# Designing a nanobody against an Hpt domain

The target is an Hpt domain-containing protein from an uncultured Sulfitobacter species, possibly just one domain of the full protein. The site is mostly helical, with a short stretch of loop, and presents both hydrophobic and charged side chains. The binder is a 122-residue nanobody, numbered sequentially along its chain.

Target sequence: MKEPLEAAPEQSAVKAFSRMAPATVAEMLTIFPEEKLVDLVRKYVTDTSERLAKITEAGAAHDAKTIGEQAHSIKGSSLVLGFTDMAELARALEHRAREGQPCDDIISQIRSELADLVTCL

Starting nanobody: QVQLQESGGGLVQAGGSLRLSCAAAGRTSDIALYGWFRQAPGKEREFVGTMLPHFDSIYYADSVKGRFIISRDNAKNTVYLQMNSLKPEDTAVYYCAALEVDDATGAPSLYWGQGTQVTVSS

In silico complex, binder last:
């Protein structure tokens, strides 16, 4: 049986997909060419980095509403791409922000999860 | 589950325009991606473009970029494909697709519409 048509040239792309839920990768590849899916993961990283910067500023300003909104957005994009660990962290952050609970440890975990993903790009 | 219904197809002369609609019904709050695809007789289904609301991102196939525009009406749960400067090679059945991702579990489900015929005469 023929292997994925473009798998051989993109060993780094395979690593990027390894952190996505396998079912999500399968569905996405029925929709996108592999190269477009890689582009989408790169955009996810950029967008999530920008949202984390906003969350950091909002934390310093005691702006729980902004933290919650950014966390909600990270959760949504994480679910789309099957980054389920990130989605759960983002869900917890959204909940804590809404309830006025401390957020620093979850923010650190989200930052660490994103850094790990960057190493796979 | 999600039901998709395309409309707006028809016969148009080369150089003309059409707007296709994809109305989504059912559990539409969890739709992560809308896609447009097309299939000409005897050919494989071809990617046309996608819109990902969570990323504010729209992607197009090179063959349609600059001529086709995807947009969404949030209030109507409807995605549009505006097709301008149509060519005979754009003749195909156009399909809408939606990827739903369960908010609680992350489980993906892919849904397809029935398709709408677009015919571009020379």
């Amino acid at each position: 049986m023929k292997e994925p048509l473009e798998a051989a040239p993109e060993q780094s792309a395979v690593k990027a997909f390894s952190r996505m839920a396998p079912a999500t990768v399968a569905e996405m590849l029925t929709i996108f060419p592999e190269e477009k899916l890689v582009d989408l993961v790169r955009k996810y990283v950029t967008d999530t980095s920008e949202r984390l910067a906003k969350i950091t500023e909002a934390g310093a300003a005691h702006d729980a509403k902004t933290i919650g909104e950014q966390a909600h957005s990270i959760k949504g994009s994480s679910l789309v791409l099957g980054f389920t660990d990130m989605a759960e962290l983002a869900r917890a952050l959204e909940h804590r922000a809404r309830e006025g609970q401390p957020c620093d440890d979850i923010i650190s975990q989200i930052r660490s999860e994103l850094a790990d993903l960057v190493t796979c790009l | 589950q999600v039901q998709l219904q395309e409309s707006g197809g028809g016969l148009v002369q080369a150089g003309g325009s059409l707007r296709l609609s994809c109305a989504a019904a059912g559990r539409t709050s969890d739709i992560a991606l809308y896609g447009w695809f097309r299939q000409a007789p005897g050919k494989e289904r071809e990617f046309v473009g996608t819109m990902l609301p969570h990323f504010d991102s729209i992607y197009y196939a090179d063959s349609v970029k600059g001529r086709f525009i995807i947009s969404r009406d949030n209030a109507k749960n409807t995605v549009y494909l505006q097709m301008n400067s149509l060519k005979p090679e754009d003749t195909a059945v156009y399909y809408c697709a939606a990827l739903e991702v369960d908010d609680a579990t992350g489980a993906p489900s892919l849904y397809w519409g029935q398709g709408t015929q677009v015919t571009v005469s020379s």

All structures here are predicted, and every binding outcome is computed from them rather than measured. Each round modifies the reference, meaning the best design so far, and is compared with it.

## Round 1: L52G

How does the L52G variant fare against the reference? It is predicted to fare far worse. Leu52, in the binder's CDR2, rests against the target's Phe32 and Leu40. With glycine there, the nanobody cannot be placed reliably. Removing the side chain probably leaves a hollow in a hydrophobic contact, and may also loosen the loop.

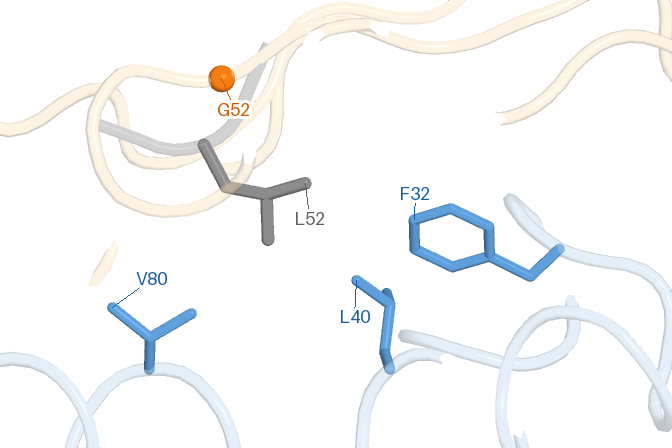
L52G beside the target's Phe32, Leu40 and Val80, with the old side chain gray, the new one orange and target residues blue. Throughout, dashed lines are the polar contacts of just the one model drawn; the text goes by what most predictions agree on, which may be fewer bonds.

## Round 2: T50F, H54Q and P108F

Would T50F, H54Q and P108F together bind less well than the reference? Yes, far less well, by prediction. In the reference, CDR2's Thr50 meets the target's Phe32, His54 meets its Gly76 and Val80, and CDR3's Pro108 meets its Ala23 and Glu27. The variant has no dependable binding arrangement. The new aromatic rings may crowd the interface, but no single substitution can be blamed.

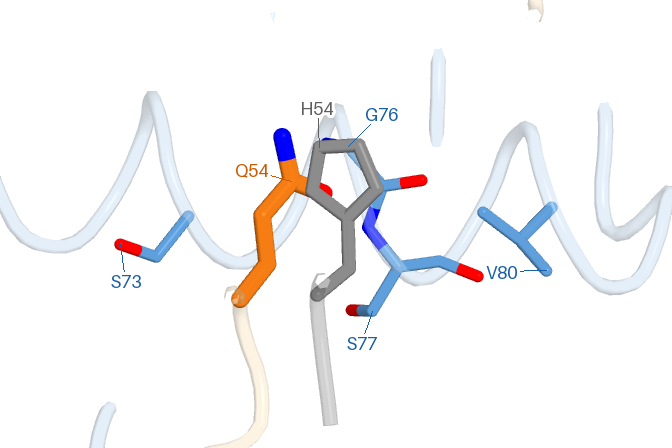
H54Q near the target's Ser73, Gly76, Ser77 and Val80.

## Round 3: L33E, F55H and S57D

What do L33E, F55H and S57D do to binding? They severely impair it in the model, leaving the nanobody's position uncertain. CDR1's Leu33 normally nestles against the target's Met28, Ile31 and Phe32. In CDR2, Phe55 covers the target's Leu40, Tyr44, Ser77, Val80 and Leu81, while Ser57 touches its Lys43. Putting polar groups against those greasy surfaces is a plausible cause, though the substitutions are not separated.

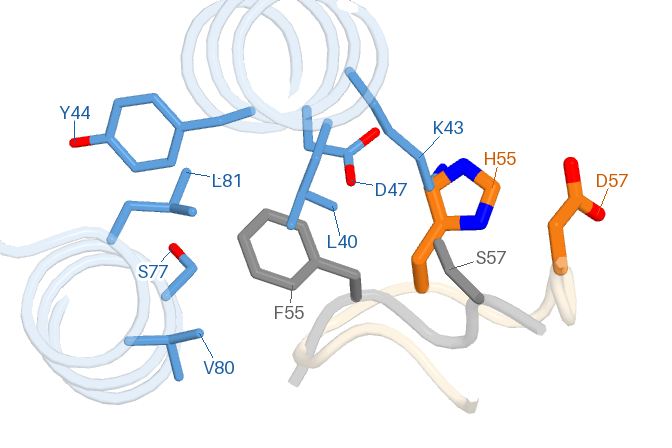
F55H and S57D, laid onto the earlier design's pose, with the target's Leu40, Lys43, Tyr44, Asp47, Ser77, Val80 and Leu81.

## Round 4: T50D

Does T50D damage binding? It does: predicted binding suffers badly. The binder's Thr50 lies against the target's Phe32, and with aspartate no trustworthy complex emerges. Burying a carboxylate beside an aromatic ring likely costs hydration without supplying a compensating partner.

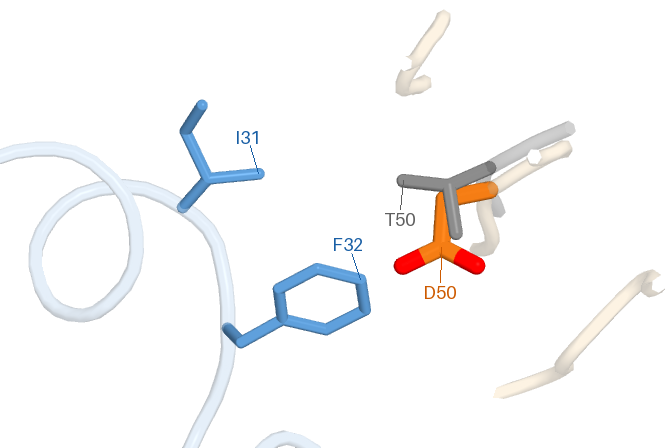
T50D next to the target's Ile31 and Phe32.

## Round 5: A32G

Is A32G predicted to improve on the reference? Yes, it is an improvement. CDR1's Ala32 presses against the target's Val80, whereas glycine only grazes it, and CDR3's Val101 now reaches Val80. Losing the methyl group may let the loops settle more comfortably around this residue. The A32G variant becomes the reference.

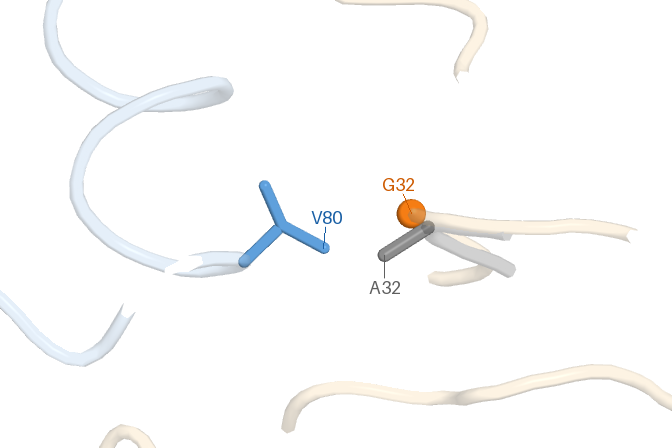
A32G beside the target's Val80.

## Round 6: Y59E, D103Y and P108I

How does the variant with Y59E, D103Y and P108I compare with the reference? It is expected to fare worse. CDR2's new Glu59 keeps tyrosine's contact with the target's Leu40 and forms a salt bridge to Lys43, but also approaches the like-charged Asp39. In CDR3, Tyr103 lies against the target's Gly76 and Leu79, giving up aspartate's salt bridges to Lys75 and Arg91 and a backbone hydrogen bond to Arg91. Ile108 trades the target's Ala23 for Thr24.

The binder gains contacts elsewhere, including with the target's Lys36 and Asp47. The lost charge pairs and new repulsion may outweigh these gains.

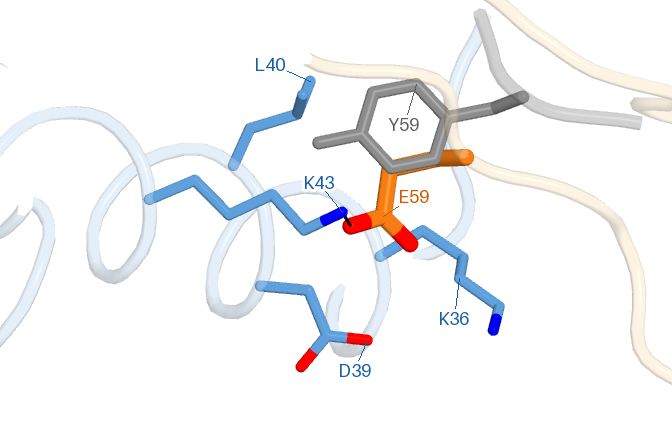
Y59E among the target's Lys36, Asp39, Leu40 and Lys43.

## Round 7: Y59V

Would Y59V bind less well than the reference? No, it is predicted to bind about as well. Valine exchanges tyrosine's contact with the target's Leu40 for Phe32 and Lys36. The binder's Asp62 gains a salt bridge to Lys36, while its Pro108 slips off the target's Ala23. These shifts seem to balance, suggesting that an aromatic ring is optional here. The reference keeps Tyr59.

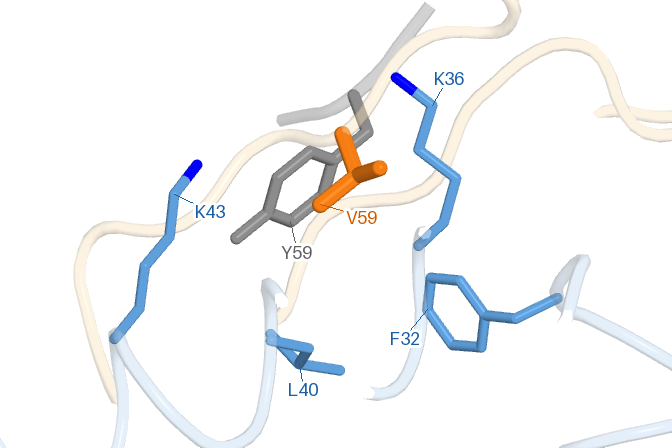
Y59V with the target's Phe32, Lys36, Leu40 and Lys43.

## Round 8: H54K

What does H54K do to binding? It enhances predicted binding. In the current reference, CDR2's His54 sits against the target's Gly76 and Ser77, whereas lysine lies over Gly76 and Val80. The binder's Leu52 and Tyr59 both gain contact with the target's Phe32, and Tyr59 also reaches Lys36. Lysine forms no salt bridge, so the benefit may come from a better-seated CDR2. H54K joins A32G in the reference.

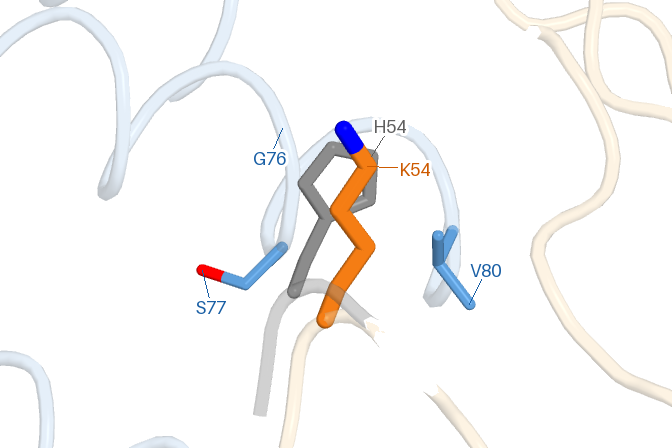
H54K near the target's Gly76, Ser77 and Val80.

## Round 9: F55L, S57D and A104S

Do F55L, S57D and A104S harm binding? They don't; modelled binding improves. The binder's Leu55 retains the target's Tyr44, Ser77 and Leu81, releases Leu40 and Val80, and adds a backbone hydrogen bond to Lys43. Where Ser57 merely touched Lys43, Asp57 forms salt bridges to the target's Lys36 and Lys43 and leans on Leu40. CDR3's Ser104 loses alanine's backbone hydrogen bond to the target's Arg91, only brushing it and Glu88.

A few other contacts fade, including the binder's Leu110 with the target's Ile31. Pairing an acid with the lysines is an appealing explanation, but the credit belongs to the whole set. S57D also appeared in round 3, a reminder that a combination's outcome need not describe each member. All three substitutions enter the reference.

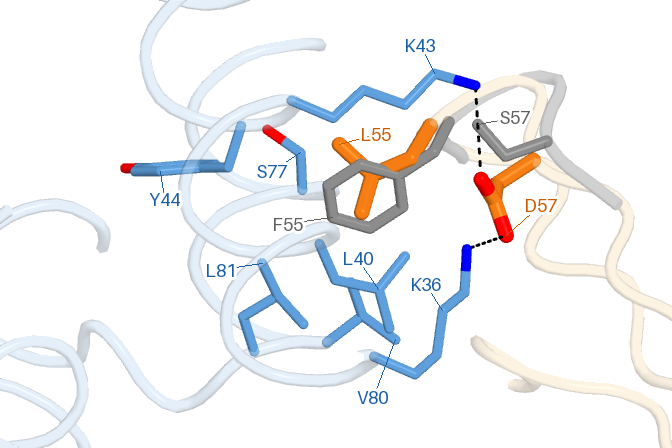
F55L and S57D with the target's Lys36, Leu40, Lys43, Tyr44, Ser77, Val80 and Leu81.

## Round 10: K54M, D102E and A107S

Are K54M, D102E and A107S predicted to improve on the reference? No, they are a step backward. The binder's Met54 keeps the target's Gly76 and adds Ser77. In CDR3, position 102 skims the target's Leu79 with either acid, and position 107 makes no lasting contact.

The losses lie elsewhere: the binder's Leu55 leaves the target's Ser77 while gaining Asp47, Leu99 leaves Glu27, and Asp103 loses its backbone hydrogen bond to Arg91. These indirect shifts may explain the decline.

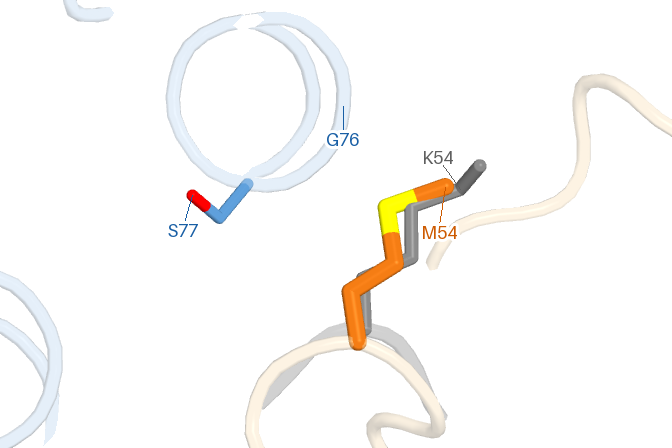
K54M beside the target's Gly76 and Ser77.

## Round 11: K54M, D102E and P108L

How do K54M, D102E and P108L fare together? They fare worse than the reference in the prediction. The binder's Met54 again adds the target's Ser77, and Glu102 hardly reaches Leu79. Leu108 keeps the target's Glu27 but swaps Ala23 for Thr24. The binder gains contacts with the target's Pro33, Asp47 and Val80, yet its Leu99 loses Met28. This round cannot apportion the cost.

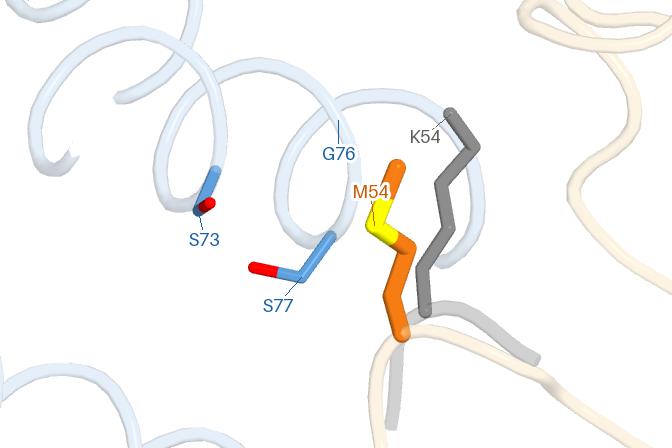
K54M near the target's Ser73, Gly76 and Ser77.

## Round 12: P108L

Would P108L alone bind less well than the reference? Yes, weaker binding is predicted. Leucine again moves from the target's Ala23 to Thr24 while keeping Glu27. The binder's Leu99 loses the target's Met28, and its Asp103 loses the salt bridge to Arg91. Proline's compact, rigid ring may hold CDR3 in a shape that supports these contacts. This would fit the phenylalanine and isoleucine variants too, although they carried other substitutions.

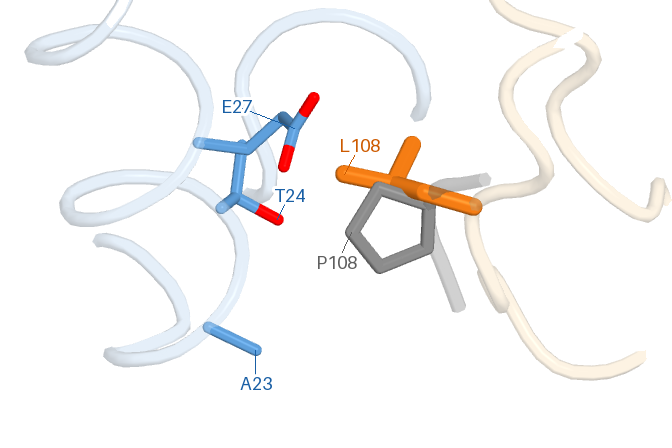
P108L with the target's Ala23, Thr24 and Glu27.

## Round 13: D102E

What does D102E alone do to binding? It impairs computed binding. The binder's Asp102 only grazes the target's Leu79. Glutamate loses even that, while neighboring Asp103 gains contact with Leu79. These small changes do not explain the result. Since both K54M variants also carried D102E, their declines cannot be pinned on methionine.

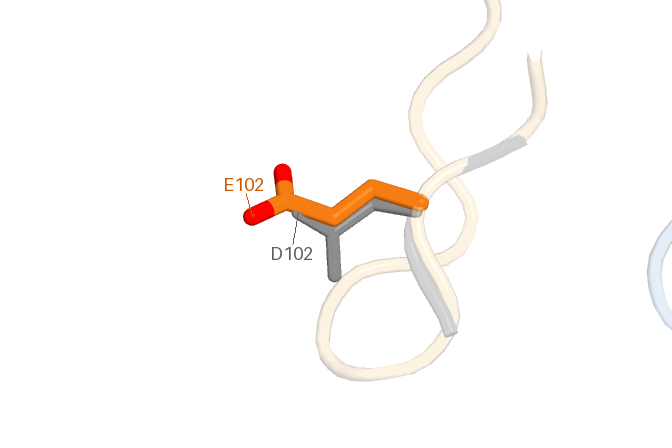
D102E, with no target residue close enough to be drawn.

## Round 14: S29D, L99G and A107S

Do S29D, L99G and A107S damage binding? They do; binding is expected to suffer. CDR1's position 29 has no stable target contact before or after, and CDR3's Ser107 just brushes the target's Ala23 and Thr24. Gly99 abandons leucine's contacts with the target's Glu27 and Met28.

The binder's Pro108 also leaves Ala23, and Asp103 loses its backbone hydrogen bond to Arg91, despite new contacts with the target's Leu79 and Val80. Removing leucine's hydrophobic bulk is the likeliest cause, though it is not tested alone.

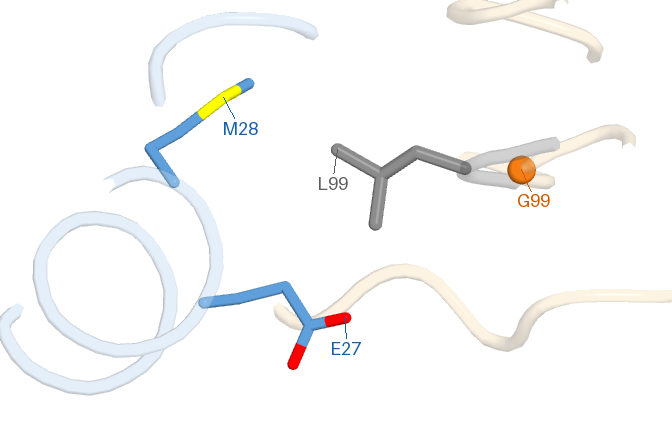
L99G beside the target's Glu27 and Met28.

## Round 15: A107S

Is A107S alone predicted to improve on the reference? No, the two are roughly equal. Neither alanine nor serine at this CDR3 position holds a contact with the target, so the added hydroxyl appears to matter little. That makes it an unlikely cause of the declines in rounds 10 and 14. The reference keeps Ala107.

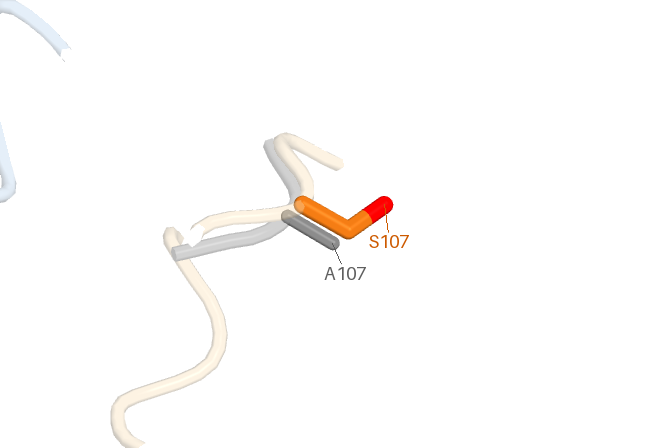
A107S, with no target residue near enough to be shown.

## Round 16: G106P

How does G106P fare against the reference? It is modelled to fare worse. CDR3's Gly106 lightly touches the target's Thr24 and Leu79, while proline grazes Ala21 instead. The binder's Pro108 loses the target's Ala23 and Glu27, and Leu99 also loses Glu27, although contacts with the target's Pro33 and Val80 appear. Proline probably forbids a backbone bend that glycine allows, displacing the loop.

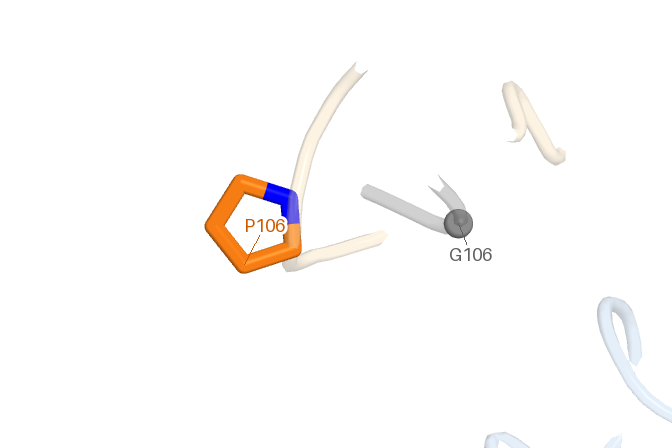
G106P, with the old binder laid onto the new pose and no target residue close enough to be drawn.

## The final design

The best design is the round 9 reference, carrying A32G, H54K, F55L, S57D and A104S. It is predicted to bind far better than the starting nanobody, and its interface is modelled with confidence.

Final nanobody: QVQLQESGGGLVQAGGSLRLSCAAAGRTSDIGLYGWFRQAPGKEREFVGTMLPKLDDIYYADSVKGRFIISRDNAKNTVYLQMNSLKPEDTAVYYCAALEVDDSTGAPSLYWGQGTQVTVSS

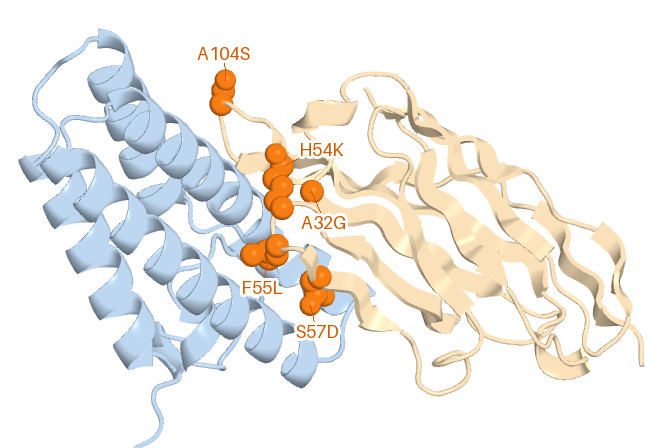
The whole final complex, with the target pale blue, the binder pale orange and side chains that differ from the start as orange spheres.

## What this target wants from a binder

The predictions favor uncharged, largely hydrophobic cover for the target's Met28, Ile31, Phe32 and Leu40, supplied by the binder's Leu33, framework Phe37, Thr50, Leu52 and Leu99. Binder position 59 accepts tyrosine or valine. Near the target's Gly76 and Val80, the models prefer glycine at binder position 32 and lysine at 54, with Leu55 against the target's Tyr44 and Leu81.

Acids appear to suit places where the target offers a positive partner: the binder's Asp57 faces Lys36 and Lys43, and its Asp103 faces Arg91. The support for Leu55, Leu99 and both acids comes from contacts and combined substitutions.

In CDR3, the predictions favor keeping Asp102, Gly106 and Pro108, perhaps for the loop's shape. They argue against placing charge beside the target's Phe32, stripping away the binder's Leu52, stiffening position 106 or enlarging position 108.